Scientist: The target is a heme-degrading domain-containing protein from Mycobacteriales.

Target sequence: MELPTDSSGWLELFESVLAEENTIDFDRFTYDDAWDLGTAMASRAVASSLPVAIAIHFGEQKVFHRALSGSSATNDDWLMRKFRAVAKHNCSSFAMACKHRASDSDYFVEGGYDPAFIALAGGAVPLRVRGSLIGAVGVSGLAGEDDHRFVVDALLAFRR

Starting binder: MKKIKEIELENEELKELAQELIDELLDEEMKSGFDFEFEVELKDGSLVAVFAEKYNTKTYLASVTLFYKDKIYIFKVNKKGEVKLTIYKKN

The predicted pose of the binder on its target:
């Protein structure tokens, strides 16, 4: 993937990322679907020997988690902070990273956000049922854009 | 904004780590938009979680975030290698 080199490029990527993830919507998403999606993601990560942690949350409830060899508790901390970005902003953590990189403004200072609780790094994507945000799907362990792509590709493959 | 060597920090190893990361991010061969999350163990066994990202706004080229003990250090770096440091205390 070719990443932007200036603010206008980051804004264009933000819009493209947001448009793609907004096509991902389910008529229903059950606890069993979370297991099926999560195990499919884990199988893909194992096949490529990715040192990642994978999680799916319904709101505050952890409904799937798999840590692969090479990951650590730090990855779980990153996942939580990325999920909070999704919950706060109603878009992927990568979309927010792109938006942030398009600007000289300081997200944490000017927005009053706490970097201990929210991270603007790719890897968490909204989980939506009939347009409603019910949770998030995420991965931590790769570069932010690769974490994001992994999750979106898994969701697109799983979409009913 | 100052060079990182002019900034006082309670841990010199943390300052050295930040400088090394900033030098890497300033390398022209490092792609814009690239970011890293990883963990470093200091000599005393304590852990630093790192998030480093390279981007290119009018003012800033990159940022480095260090999670160390009860504090979070955010260095925003300009094209001259000068930093604006903001420190947060975890609850």
């Amino acid at each position: 993937m070719e990443l932007p080199t200036d603010s206008s490029g980051w804004l264009e990527l933000f819009e493209s990322v947001l448009a793609e993830e907004n096509t991902i919507d389910f008529d229903r998403f059950t606890y069993d679907d979370a297991w099926d999606l999560g195990t499919a993601m884990a199988s893909r990560a194992v096949a490529s020997s990715l040192p990642v942690a994978i999680a799916i949350h319904f709101g505050e409830q952890k409904v799937f988690h798999r840590a692969l060899s090479g990951s650590s508790a730090t990855n779980d901390d990153w996942l939580m902070r990325k999920f909070r970005a999704v919950a706060k902003h109603n878009c992927s953590s990568f979309a927010m990273a792109c938006k942030h990189r398009a600007s000289d403004s300081d997200y944490f200072v000017e927005g009053g956000y706490d970097p201990a609780f929210i991270a603007l790094a790719g890897g968490a994507v909204p989980l939506r049922v009939r347009g409603s945000l019910i949770g998030a799907v995420g991965v931590s362990g790769l570069a932010g854009e690769d974490d994001h792509r992994f999750v979106v590709d898994a969701l697109l493959a799983f979409r009913r | 904004m100052k060079k990182i060597k002019e900034i006082e920090l309670e841990n010199e190893e943390l300052k050295e780590l930040a400088q090394e990361l900033i030098d890497e991010l300033l390398d022209e061969e490092m792609k814009s938009g690239f970011d890293f999350e990883f963990e470093v163990e200091l000599k005393d066994g304590s852990l630093v979680a790192v998030f480093a990202e390279k981007y290119n706004t009018k003012t800033y080229l990159a940022s480095v975030t260090l999670f160390y003990k009860d504090k979070i250090y955010i260095f925003k770096v300009n094209k001259k290698g000068e930093v604006k440091l903001t420190i947060y205390k975890k609850n």

Colleague: All structures and outcomes here come from prediction rather than measurement, so real binding could differ.

Scientist: What does Y55R+I72F do to the binder? Its Y55 rests against the target's R101, and I72 against P115 and A116.

Colleague: It brings a large predicted loss, with no reliable placement on the target. Arginine might repel R101, or phenylalanine might crowd P115 and A116.

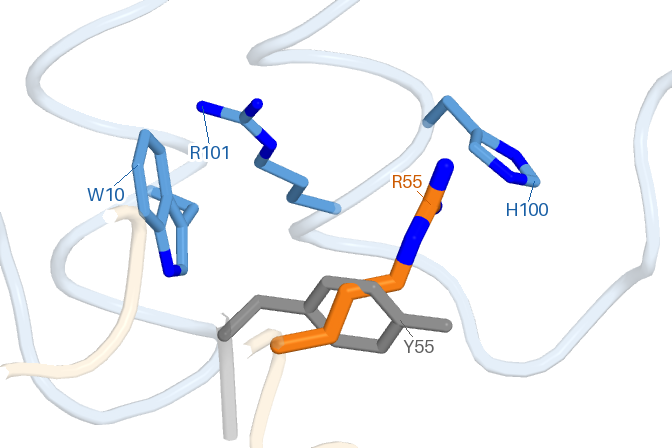
Y55R is shown near W10, H100 and R101, with the old side chain gray, the new one orange and target residues blue. Dashes in these pictures mark polar contacts in a single prediction; the description keeps to bonds found in a majority of the models.

Scientist: And F36K+Y88W? F36 has no stable contact, while Y88 touches the target's P115.

Colleague: Computed binding goes up sharply, making this the best design so far. W88 spans the target's F108, V109 and P115, and the binder's Y55 picks up W10. K36 has no lasting partner, so the larger ring covering a hydrophobic patch is the likelier cause.

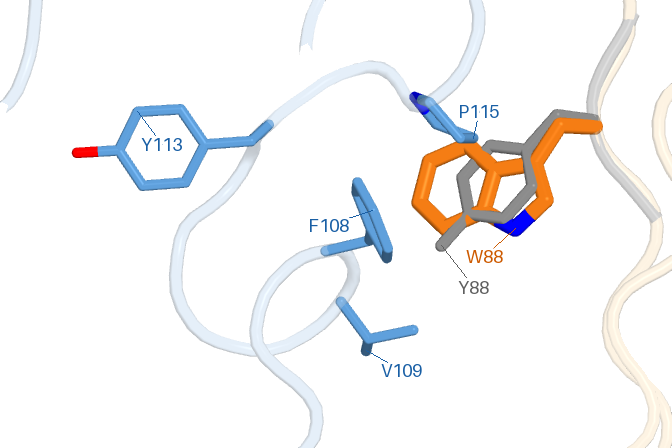
Y88W is shown with the target's F108, V109, Y113 and P115.

Scientist: From there, what about F34L+E39L? F34 grazes the target's L3, and E39 hydrogen-bonds to T74.

Colleague: The pair is predicted to weaken binding greatly, leaving the binder's position uncertain. Leucine cannot make that side-chain hydrogen bond, though F34 might also support the fold.

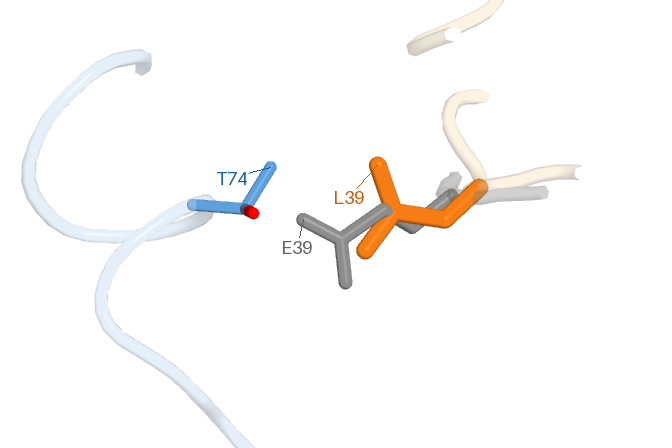
E39L is shown beside the target's T74.

Scientist: How does E37M+E39W+T59F fare? E37 lies against the target's W78, pairs with K82 and hydrogen-bonds to S140, near the like-charged D147. E39 bonds to T74, and T59 to D104.

Colleague: It is computed to be highly unfavorable, and no convincing complex emerges. Trading polar partners for hydrophobic bulk probably forfeits their bonds.

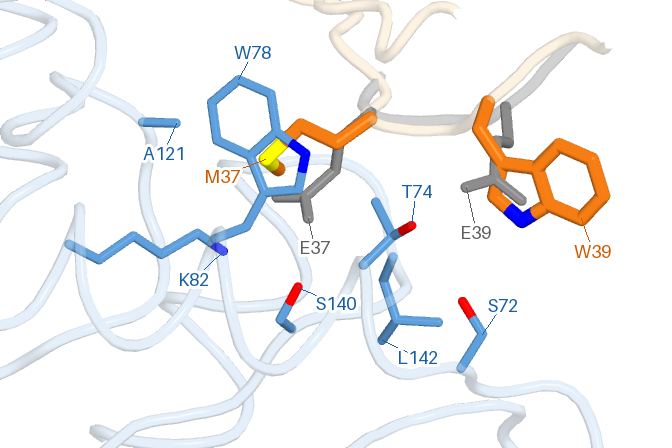
E37M+E39W is shown among target residues including T74, W78, K82 and S140.

Scientist: Take S32H+Y55D+F67V. S32 bonds to the backbone of the target's P4 and touches T5, Y55 contacts W10 and R101, and F67 contacts W78 and R81.

Colleague: That is a large predicted loss, without a dependable binding arrangement. Removing the aromatic rings may cost packing, but histidine could also contribute.

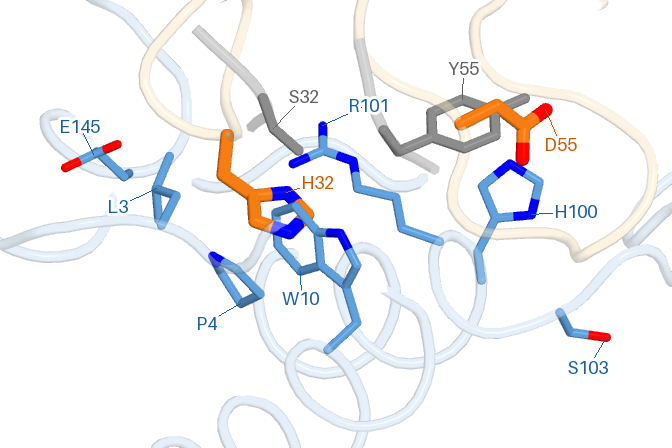
S32H+Y55D is laid onto the earlier design's pose, near the target's P4, W10 and R101.

Scientist: What about F51Q+K76E? F51 sits against the target's W78 and A121, while K76 skims D104, S105 and D106.

Colleague: Computed binding goes down steeply. Q51 keeps W78 but loses A121, and E76 puts a negative charge near the target's D106. Poorer packing and repulsion are both plausible.

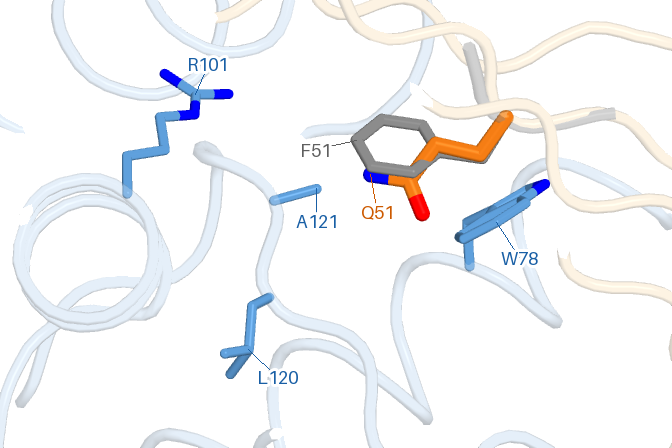
F51Q is shown with the target's W78, R101, L120 and A121.

Scientist: Suppose we shorten side chains with E37D+E53D+T57A. E37 engages the target's W78, K82 and S140, E53 pairs with R101, and T57 touches S103 and bonds to D104.

Colleague: This is predicted to diminish binding severely. D53 retains its salt bridge, but D37 keeps only W78, and A57 merely brushes S7 and R101. Aspartate at 37 seems too short to reach glutamate's polar partners.

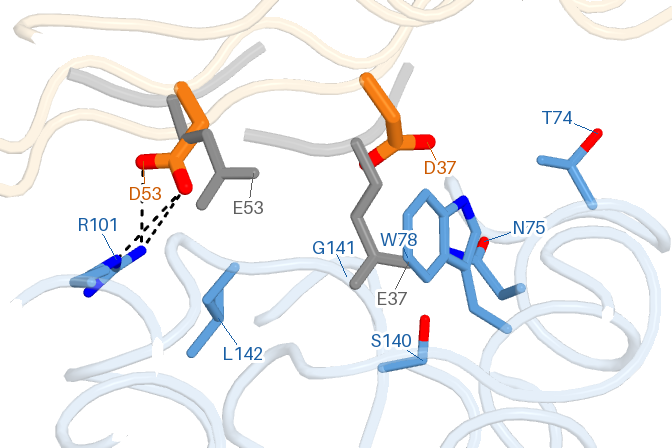
E37D+E53D is shown among target residues including W78, R101 and S140.

Scientist: And I72V+T86H? I72 lies on the target's P115 and A116, and T86 hardly reaches V109.

Colleague: That gives a predicted gain and becomes the best design so far. V72 preserves both contacts, H86 settles against V109, and the binder's K90 now meets A116. Fuller coverage of this patch may explain it, though neither replacement appears alone.

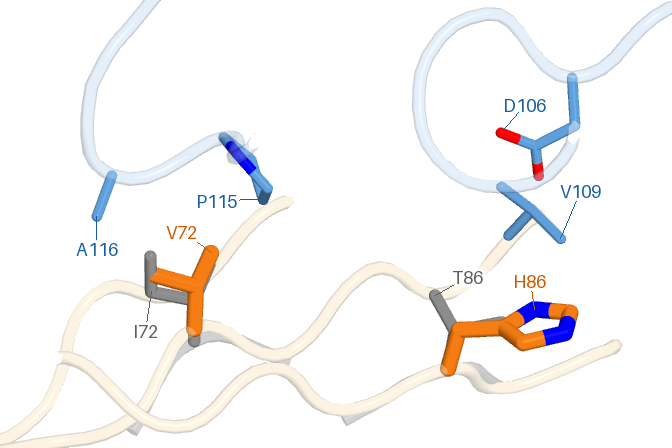
I72V+T86H is shown with the target's D106, V109, P115 and A116.

Scientist: On that design, what does S32P+A49D+T59S do? S32 contacts the target's P4 and T5, A49 grazes T74, and T59 hydrogen-bonds to D104.

Colleague: It is computed to be unfavorable. S59 keeps the bonding to D104, but P32 loses the bond to P4. D49 bonds to T74 while approaching the target's D77, so repulsion may offset that new contact.

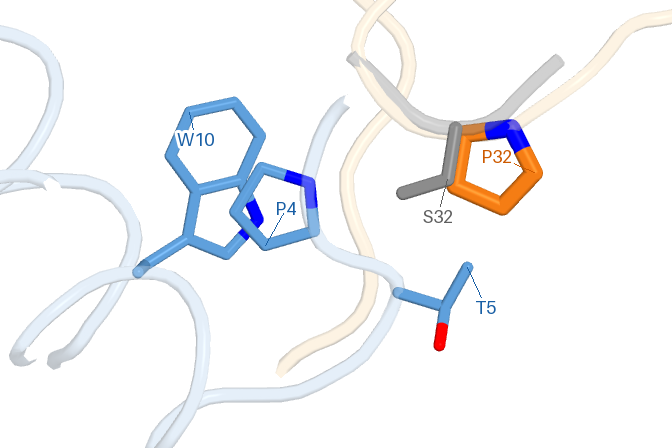
S32P is shown near the target's P4, T5 and W10.

Scientist: How about N56V+T59S+Y60T? N56 hydrogen-bonds to the backbones of the target's T5 and S7, T59 bonds to D104, and Y60 leans on D104.

Colleague: Computed binding goes down. V56 only rests against T5, and T60 scarcely reaches D104. Since S59 keeps its bonding, the neighboring replacements probably loosen this loop's hold.

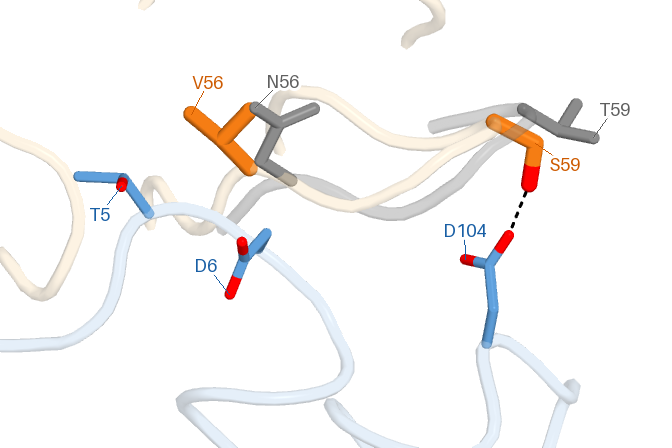
N56V+T59S is shown with the target's T5, D6 and D104.

Scientist: What happens with F51L+I74K+K90E? F51 covers the target's W78 and A121, I74 touches F108 and P115, and K90 touches A116 near the like-charged R81.

Colleague: A large predicted loss. K74 trades its packing for a salt bridge to the target's D106, and E90 has no stable partner. L51 loses A121, as glutamine did, hinting that this site needs the ring's size.

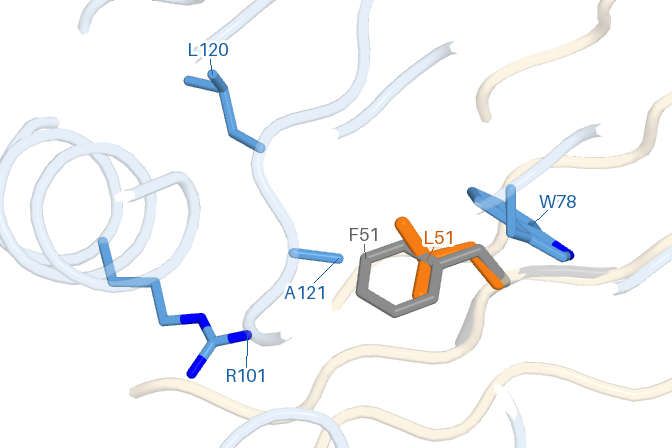
F51L is shown with the target's W78, R101, L120 and A121.

Scientist: And S32P+N56V together? Both original residues hydrogen-bond to the backbone near the target's N-terminus.

Colleague: They are predicted to weaken binding. Both new residues touch the target's T5, but the hydrogen bonds disappear. Nonpolar contact seems a poor substitute along this backbone.

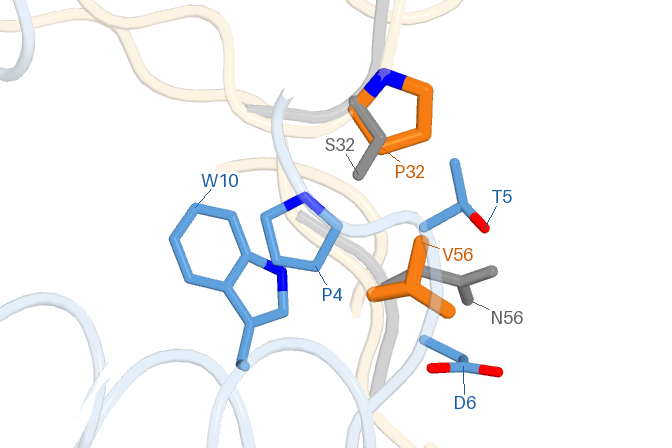
S32P+N56V is shown with the target's P4, T5, D6 and W10.

Scientist: What of E53D+N56E? E53 pairs with the target's R101, and N56 bonds to T5 and S7.

Colleague: The variant is computed to be strongly unfavorable. D53 still pairs with R101, but E56 makes only glancing contacts, and the binder's D35 stops packing against R101. Glutamate lacks asparagine's side-chain hydrogen-bond donor, which may matter, as may the shorter reach at 53.

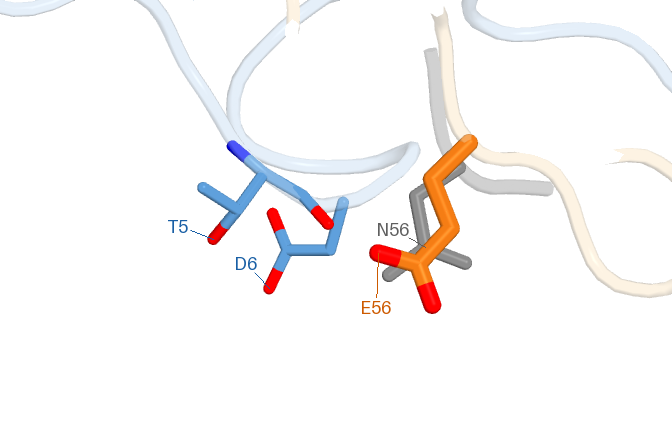
N56E is shown beside the target's T5 and D6.

Scientist: Consider D27S+Y55P+I74R. D27 has no regular partner, Y55 lies against the target's R101, and I74 against F108 and P115.

Colleague: This is predicted to boost binding, so it becomes the best design so far. P55 packs against W10 and R101, and its backbone bonds to W10. R74 pairs with D106, while S27 stays uninvolved. The binder's K36 now reaches L142 and A143, although N56 loses its bond to S7. Proline may shape the loop favorably. Lysine at 74 made the same salt bridge in a losing variant, so that bridge alone guarantees nothing.

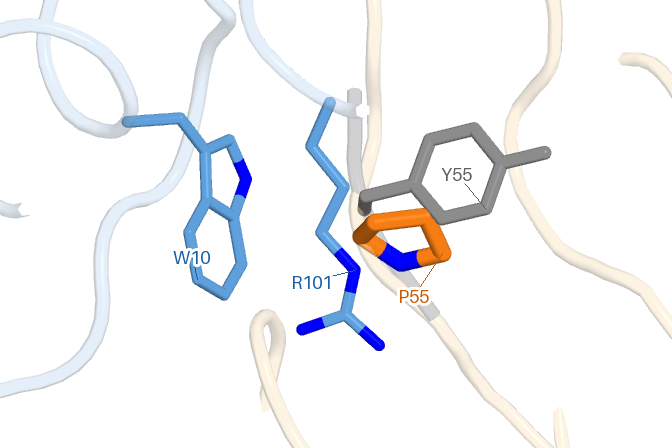
Y55P is shown with the target's W10 and R101.

Scientist: Building on that, what about D35E+E53I+K58E? D35 and E53 both pair with the target's R101, and D35 also bonds to G144. K58 contacts S7 and pairs with D104.

Colleague: Computed binding goes down. E35 keeps its partners and adds A121 and G122, but I53 only packs against R101, and E58 loses its hold. The binder's K36 also leaves L142 and A143. The lost salt bridges probably outweigh the added contacts.

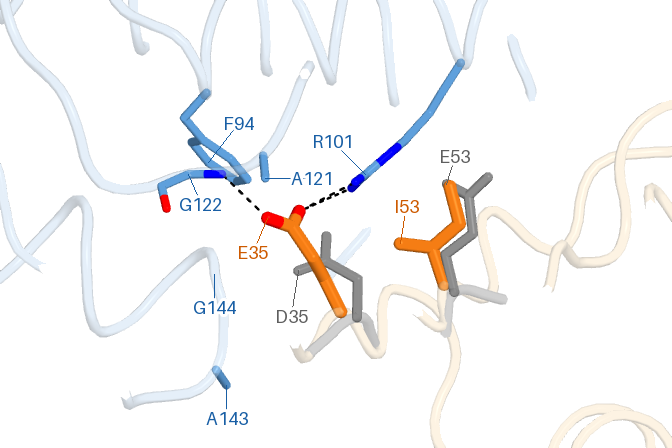
D35E+E53I is shown among target residues including R101, A121, G122 and G144.

Scientist: Which design is best overall?

Colleague: The one carrying D27S+F36K+Y55P+I72V+I74R+T86H+Y88W, a large predicted gain over the start, with a confidently modelled interface.

Its sequence is: MKKIKEIELENEELKELAQELIDELLSEEMKSGFDKEFEVELKDGSLVAVFAEKPNTKTYLASVTLFYKDKVYRFKVNKKGEVKLHIWKKN

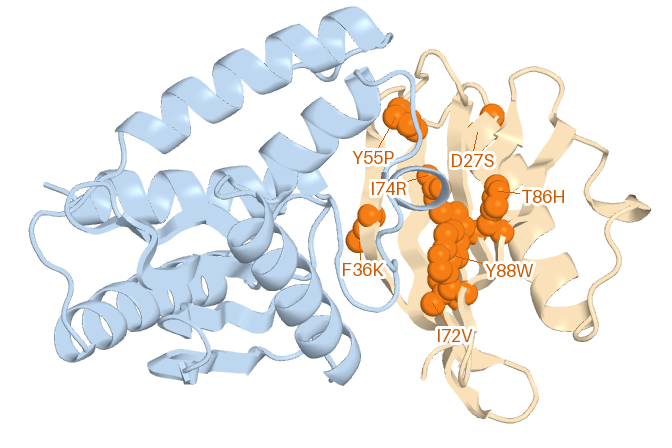
The final complex shows the target in pale blue and the binder in pale orange, with side chains that differ from the start as orange spheres.

Scientist: So what does this target want from a binder?

Colleague: The predictions favor broad packing on the target's F108, V109, P115 and A116, supplied by the binder's W88, H86 and compact V72. They also favor phenylalanines at binder positions 51 and 67, against the target's W78.

Around these, charges should complement the target: binder D35 and E53 for R101, a full-length E37 for K82, and K58, R74 and K76 for the acidic D104 and D106. The binder's S32 and N56 hydrogen-bond to the target's N-terminal backbone, E39 bonds to S72 and T74, and P55 fits against W10.

The predictions argue against shrinking binder residue 51, charging 55, enlarging 72, making the hydrogen-bonding positions hydrophobic, or placing acids beside the target's D104 and D106. Because every variant combines replacements, each of these preferences remains an inference.